# Designing a minibinder for a polar, lysine-rich site

Lysine, arginine, serine and glutamine are comfortable in water, which makes a surface built from them hard to grip. A binder has to displace that water and repay the cost with well-placed partners of its own. That is the problem at this site on a DUF6998 domain-containing protein from Coriobacteriia, where polar strands lie among positively charged loops and helices.

The target sequence: MGEVDALSEIIRELYAIVKRLEEEYQDQERHFTLDGHLVGSIGEVYAAKRYGLKLFPSSHERHDGETLDGTRRLVQVKATQRNSVGISSEPEHLIVLRINENGEFEEVFNGPGNIVWALFEGKPLPKNGQYQVSVGKLAKLNEAVADGDRI

The starting minibinder, 92 residues long: SLLAKAANLDGLTPEERQQAAEELRQVLMQLAPQALREAKTPEEREAVRRNPQRAGLAVLLREKFGYSPEEAESYAANVEFEDPDEALMIYQ

Structure prediction before any mutation:
């Protein structure tokens, strides 16, 4: 609770610095968005504090952590600044977060991973191994997730 | 134009969303010739001809939304263009 608030303040400060770069140098035709690895790491730590997860080492395959509530559900976390996320394997549980220009996270999807993975059934594997799915489609799927299936 | 207002999709009536989606379709069709010129293999050219809206969306994603070519193709493959809300989600 206090830990989530402290982390959220750090994230907002970081995004305020990025916003200054965008505003002060907008005439240079450059984008000052954070690197995807950094956003992903921020999202994983935020999710761990918000949803009560124990994070695995970053080398762990397929999942970023597990729930601390005794159920020990395996969770993959995706965080994005854009309008989609890439998914390379079927997670047991999926959390998708979108971070806005002020460093504030929005829950886009919180539910069983198979609901999302089913979208790709029968589709050719992308060359980079990542199926892209839009935030909008995820939000629609999230409406169908039973409350008991969320974390 | 109604497409310019798609960032506030909830603020549009169903008719306005349908019209904004039609505006988007026209933009995507205008971008498909670029996708055809950029195609490097006969298979890529045929894919553009088979689904020009998908090809145009991949161009739009690369040029206006910062997507890599692989990301743009994967995104575009999963859009149901007949659903106005899904088609317009790229502006959310």
């Amino acid at each position: 609770m206090g830990e989530v608030d402290a982390l959220s303040e750090i994230i907002r400060e970081l995004y305020a610095i990025v916003k200054r770069l965008e505003e002060e140098y907008q005439d240079q035709e450059r984008h000052f968005t954070l690197d995807g690895h950094l956003v992903g790491s921020i999202g994983e730590v935020y999710a761990a504090k918000r949803y009560g997860l124990k994070l695995f080492p970053s080398s762990h395959e397929r999942h970023d952590g597990e729930t601390l509530d005794g159920t020990r559900r395996l969770v993959q976390v995706k965080a994005t600044q854009r309008n989609s996320v890439g998914i390379s394997s079927e997670p047991e549980h999926l959390i998708v977060l979108r971070i806005n220009e002020n460093g504030e996270f929005e829950e886009v999807f919180n539910g069983p991973g198979n609901i999302v993975w089913a979208l790709f059934e029968g589709k050719p594997l992308p060359k980079n191994g990542q199926y892209q799915v839009s935030v909008g489609k995820l939000a629609k799927l999230n409406e169908a997730v039973a409350d008991g299936d969320r974390i | 134009s109604l497409l310019a207002k798609a960032a506030n999709l909830d603020g549009l009536t169903p008719e306005e969303r349908q019209q904004a989606a039609e505006e988007l379709r026209q933009v995507l069709m205008q971008l498909a010739p670029q996708a055809l010129r950029e195609a490097k293999t006969p298979e890529e050219r045929e894919a553009v001809r088979r689904n020009p809206q998908r090809a145009g969306l991949a161009v739009l994603l690369r040029e206006k939304f910062g997507y890599s070519p692989e990301e743009a193709e994967s995104y575009a493959a999963n859009v149901e263009f007949e659903d106005p809300d899904e088609a317009l989600m790229i502006y959310q």

Every structure and every effect on binding here comes from computation, with no experiment behind it. Each candidate makes one or more replacements in the binder and is compared with its parent, the best design so far.

## Leu3 to Glu, Tyr67 to Phe and Ser74 to Glu

Do these replacements predict tighter, looser or unchanged binding? Much looser, and the candidate has no reliable pose on the target.

In the parent, Tyr67 sits in a loop and hydrogen-bonds to target Asn83 and Ser84. Ser74, in helix 5, bonds to the backbone of target Gln130 and Gln132, while Leu3 makes no lasting contact. Removing two hydroxyls from the interface could be costly, but the three effects cannot be separated.

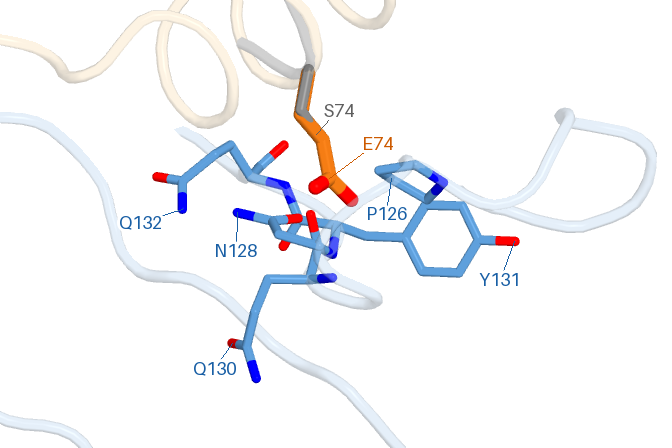
Ser74 to Glu, overlaid on the parent's pose near target Gln130 and Gln132, with the old side chain gray, the new one orange and target residues blue. In every panel, a dashed line is a polar contact in that particular model; the text goes by what most predictions agree on, which may be fewer bonds.

## Glu71 to Ser

Is Glu71 to Ser likely to reinforce the interaction? No, it is predicted to undermine it severely.

From helix 5, Glu71 forms a salt bridge with target Arg82 and rests against target Gln132. Serine has neither the charge nor the reach, which may be why no convincing complex emerges.

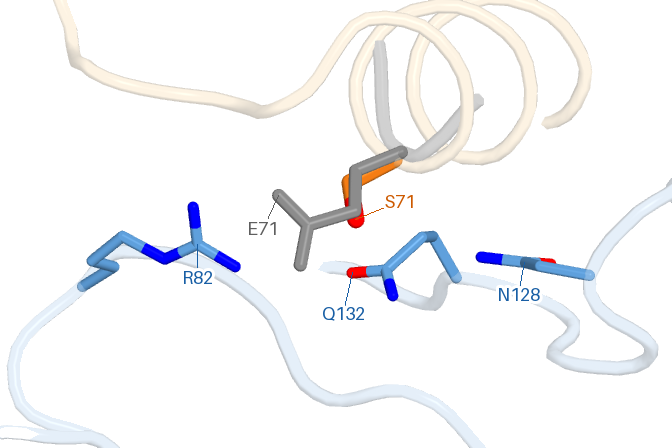
Glu71 to Ser, overlaid on the parent's pose near target Arg82 and Gln132.

## Ser74 to Val

Consider Ser74 to Val: does it raise, lower or preserve predicted binding? It lowers it sharply, leaving the binder's placement uncertain.

Valine cannot make serine's hydrogen bonds to the target backbone. It also branches right beside its own main chain, so it may crowd the close approach to target Gln132.

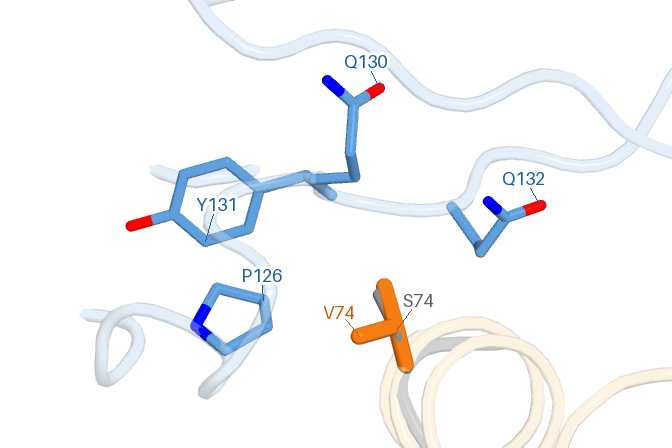
Ser74 to Val, overlaid on the parent's pose near target Pro126, Gln130 and Gln132.

## Tyr67 to Ile, Tyr75 to Asp and Glu80 to Tyr

True or false: these replacements change predicted binding very little. False; it deteriorates greatly, with no dependable pose.

Isoleucine gives up the ring and hydroxyl of Tyr67. Aspartate removes the helix 5 ring that lies against target Ser84 and Ser134, and the loop residue Glu80 only grazes target Lys137 to begin with. Losing both interface tyrosines is a plausible cause, though no single replacement can be blamed.

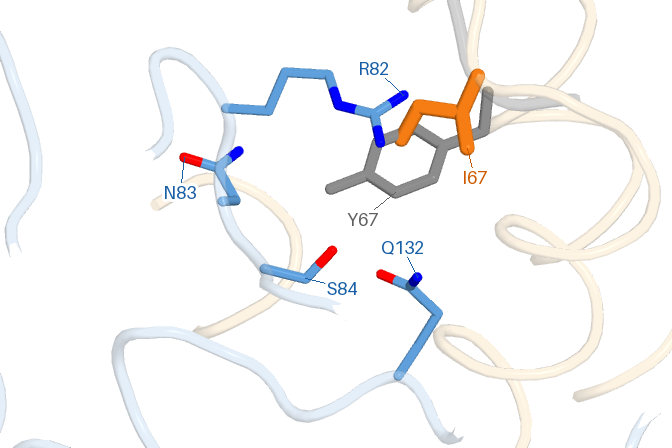
Tyr67 to Ile, overlaid on the parent's pose near target Arg82, Asn83 and Ser84.

## Glu86 to Asp

Does Glu86 to Asp strengthen or weaken the modelled complex? It strengthens it, and this candidate becomes the parent.

Glu86, in helix 6, both leans on target Lys137 and forms a salt bridge with it. Aspartate keeps the bridge without the packing. A shorter acid has less flexibility to give up on binding, which might account for the gain.

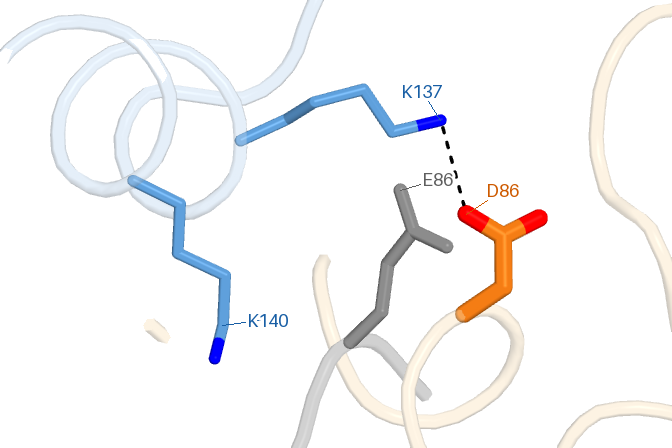
Glu86 to Asp, near target Lys137 and Lys140.

## Ala77 to Gln, Phe81 to Leu and Gln92 to Tyr

Is this candidate expected to gain or lose affinity? It loses a great deal in the prediction.

The terminal Gln92 touches target Gly136 and hydrogen-bonds through its backbone to target Arg98. Tyr92 loses both interactions and merely brushes target Asn83 and Arg98. Gln77 adds only a glancing contact with target Lys123, and position 81 stays off the target. The tail may have lost an anchor, but the other replacements could also contribute.

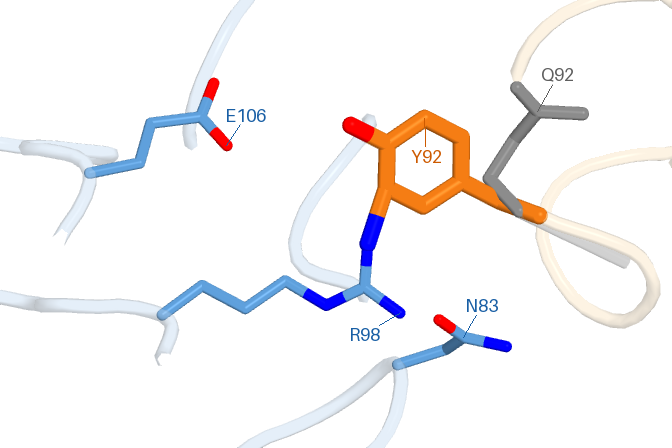
Gln92 to Tyr near target Asn83 and Arg98, with the parent overlaid on the candidate's pose.

## Glu71 to Met

What is the verdict on Glu71 to Met: tighter, looser or the same? Predicted binding is far looser, without a trustworthy pose.

Methionine has roughly glutamate's reach but cannot form a salt bridge with target Arg82. Together with the serine result, this suggests that length is not enough and the charge matters.

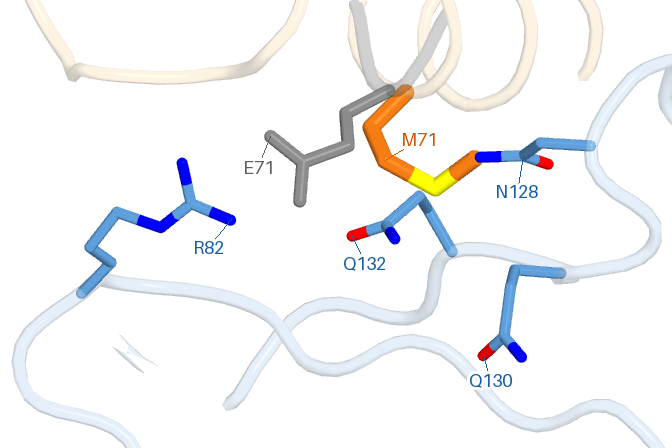
Glu71 to Met, overlaid on the parent's pose near target Arg82 and Gln132.

## Ser74 to Ala

Is Ser74 to Ala likely to reinforce the interaction? No, the prediction is weaker than the parent's.

Alanine still nestles against target Pro126 and Gln132, but the hydrogen bonds to the backbone of target Gln130 and Gln132 disappear. Binder Met89 also slips off target Ser134. Unlike valine, alanine keeps a defined pose, suggesting that small size counts here.

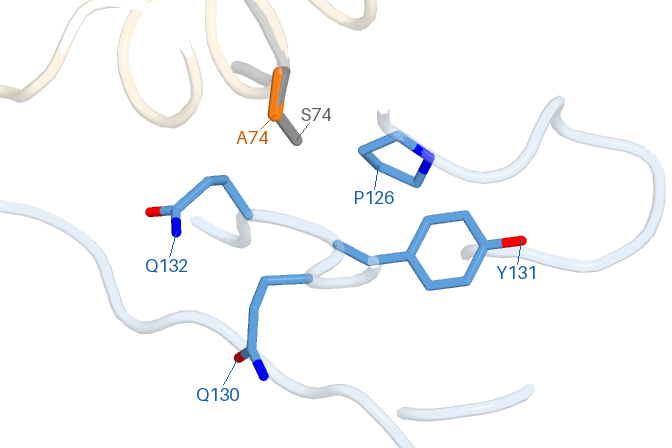
Ser74 to Ala, near target Pro126, Gln130 and Gln132.

## Arg25 to Met

Consider Arg25 to Met: does predicted binding rise, fall or hold? It falls.

Neither side chain has a lasting target contact from this spot in helix 2. Elsewhere, binder Asn78 gains a hydrogen bond to the backbone of target Gln132, while Met89 loses touch with target Ser134. These distant shifts offer no clear explanation.

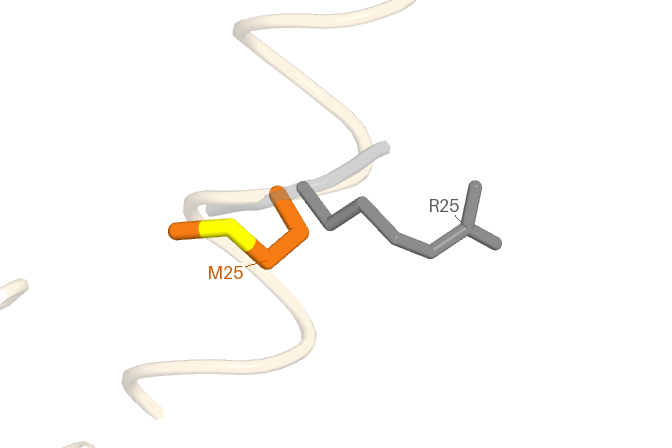
Arg25 to Met, with no target residue close enough to be drawn.

## Asp10 to Glu, Gly66 to Asp and Met89 to Asp

True or false: these replacements leave predicted binding much as it is. False; it improves, and all three pass into the new parent.

In helix 6, Met89 only packs against target Ser134, Gly136 and Lys137. Asp89 stays against Ser134 and Gly136 and adds hydrogen bonds to Ser134 and the backbone of Lys137. Asp66 keeps glycine's backbone bond to target Arg82, and position 10 remains off the target.

Elsewhere, binder Asp85 gains a salt bridge with target Lys140, and the backbone of binder Asn78 bonds to target Lys137. Extra acids plausibly suit this basic surface, although no one replacement can take the credit.

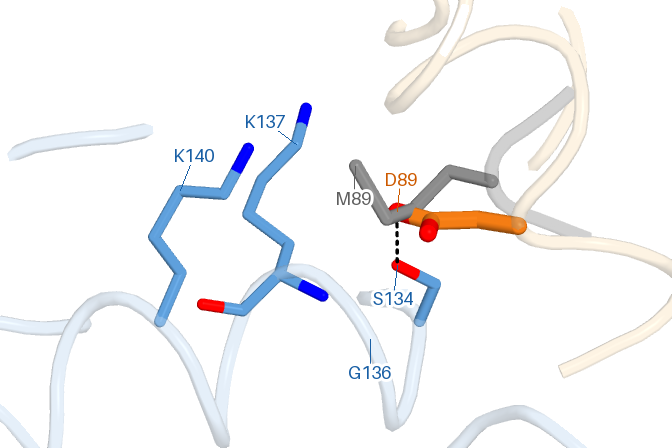
Met89 to Asp, near target Ser134, Gly136 and Lys137.

## Ser74 to Ala on the new parent

Does Ser74 to Ala now strengthen or weaken the modelled complex? It strengthens it, and the alanine is carried forward.

As before, packing against target Pro126 and Gln132 survives and serine's hydrogen bonds go. Binder Asn78 also loses its bonds to target Lys123 and Lys137, and Glu71 leaves target Gln132, so the contacts do not explain the gain. The same replacement can evidently have opposite predicted effects in different parents.

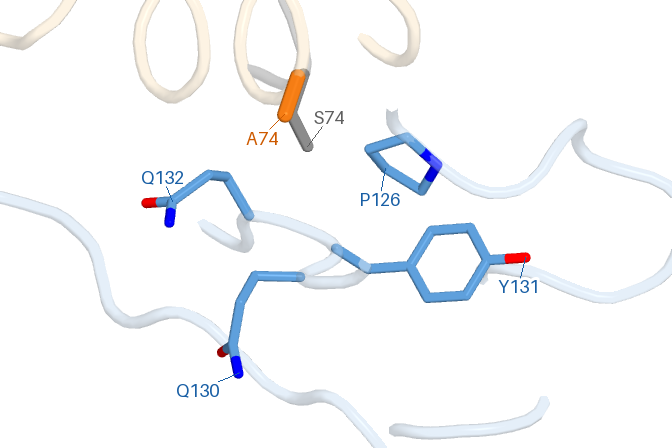
Ser74 to Ala, near target Pro126, Tyr131 and Gln132.

## Gly11 to Asp, Glu80 to Asp and Asp89 to Gln

Does this candidate gain or lose predicted affinity? It loses heavily and has no credible pose.

Gln89 is longer than aspartate and uncharged, so it may fit poorly by target Ser134 and Lys137. Gly11 and Glu80 lie in loops without lasting target contacts, but changing them could disturb the binder's shape. The cause remains open.

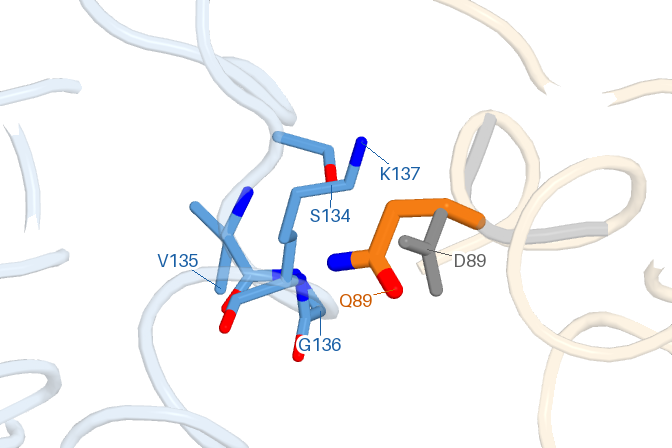
Asp89 to Gln, overlaid on the parent's pose near target Ser134, Gly136 and Lys137.

## Asp89 to His, Ile90 to Leu and Gln92 to Met

Is predicted binding tighter, looser or the same with these replacements? Far looser, with no well-defined complex.

Histidine puts a bulky ring where Asp89 bonds to target Ser134 and Lys137. Ile90 and Gln92 reach target Asn83 and Arg98, respectively, through backbone hydrogen bonds. New side chains could keep those in principle, but any of the three might shift the tail out of position.

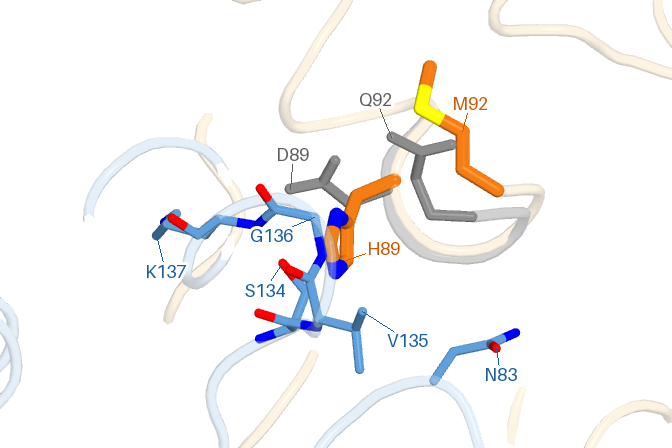
Asp89 to His and Gln92 to Met, overlaid on the parent's pose near target Asn83, Ser134 and Lys137.

## Glu70 to Leu, Asp89 to Thr and Tyr91 to His

Are these replacements likely to reinforce the interaction? No, they are predicted to undermine it badly, and the pose becomes unreliable.

In the parent, Glu70 in helix 5 lies against target Asn128, and Tyr91 in helix 6 just grazes target Asn83. Leu70 and Thr89 each remove a negative charge facing a basic site, a possible but untested explanation.

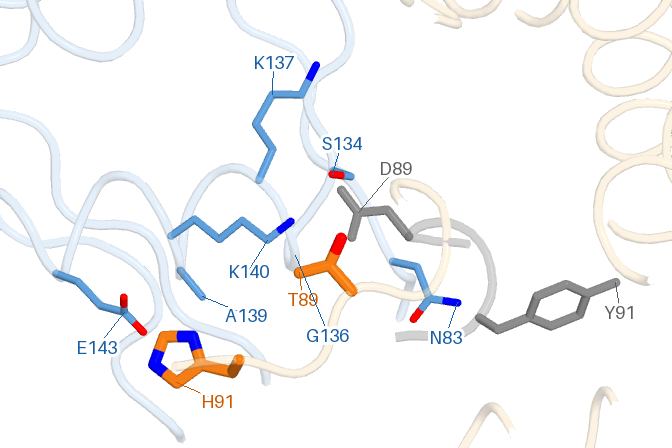
Asp89 to Thr and Tyr91 to His, overlaid on the parent's pose near target Asn83, Ser134 and Lys137.

## Glu80 to Asp

Consider Glu80 to Asp alone: does it raise, lower or preserve predicted binding? It lowers it drastically, with no settled pose.

Glu80 has no lasting target contact in the parent, so contacts give no explanation. Perhaps it helps shape the loop between helices 5 and 6. This replacement could by itself account for the earlier loss alongside Asp11 and Gln89, which leaves glutamine's effect unknown.

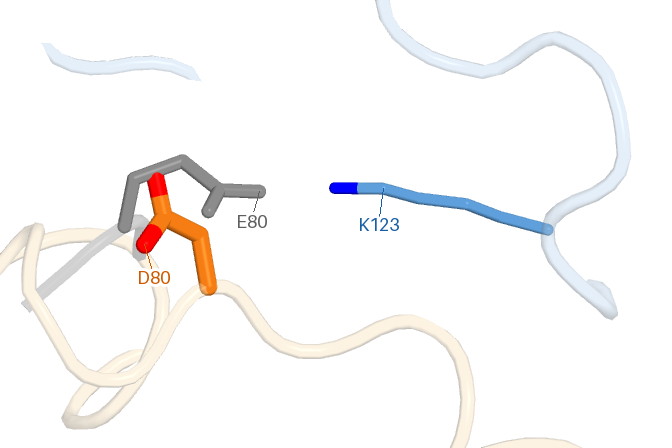
Glu80 to Asp, overlaid on the parent's pose near target Lys123.

## Tyr67 to Phe

True or false: Tyr67 to Phe alone changes predicted binding very little. False; it deteriorates greatly.

Tyr67 packs against target Arg82 and hydrogen-bonds to both the side chain and backbone of target Ser84. Phenylalanine only rests against Ser84, and binder Glu71 regaining contact with target Gln132 does not compensate. Since the residues differ by just a hydroxyl, that group appears central.

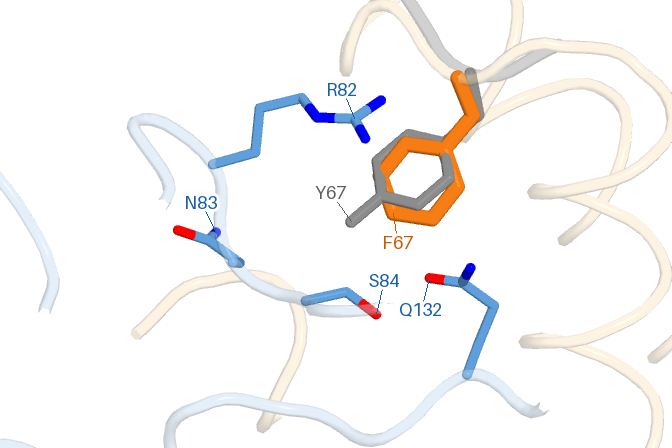
Tyr67 to Phe, near target Arg82, Asn83 and Ser84.

## What this target wants

The best design is the candidate that adds Ala74 to Glu10, Asp66, Asp86 and Asp89. It has a confidently modelled interface and is predicted to bind far better than the start.

Its sequence: SLLAKAANLEGLTPEERQQAAEELRQVLMQLAPQALREAKTPEEREAVRRNPQRAGLAVLLREKFDYSPEEAEAYAANVEFEDPDDALDIYQ

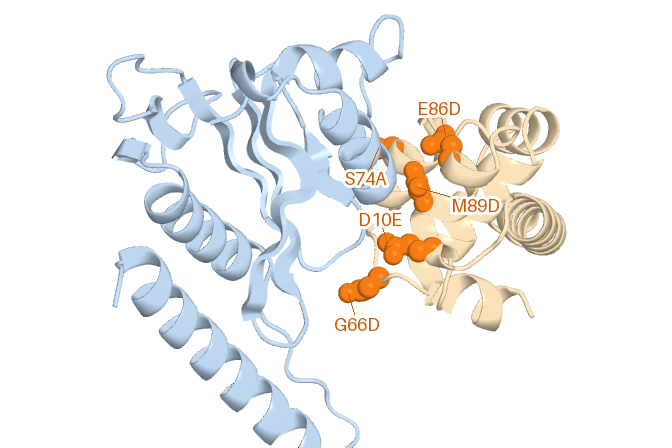
The final complex, with the target pale blue, the binder pale orange and side chains that differ from the start as orange spheres.

The predictions favor acids facing the target's positive charges: Glu71 at Arg82, Asp85 at Lys140 and Asp86 at Lys137. They also favor Asp89 hydrogen-bonding to target Ser134 and Lys137, though it is only ever changed alongside other positions.

Position 67 calls for tyrosine, with its hydroxyl at target Ser84. Position 74 needs a small side chain against target Pro126 and Gln132, with the choice of alanine or serine depending on the parent. Binder Tyr75 covers the target's strands and Glu70 meets target Asn128, while the backbones of Asp66, Ile90 and Gln92 hold target Arg82, Asn83 and Arg98, respectively.

The predictions argue against neutralizing Glu71, removing the Tyr67 hydroxyl or enlarging position 74. They also counsel care away from the contacts, since replacing Arg25 or shortening Glu80 weakens modelled binding even though neither residue holds the target in its parent.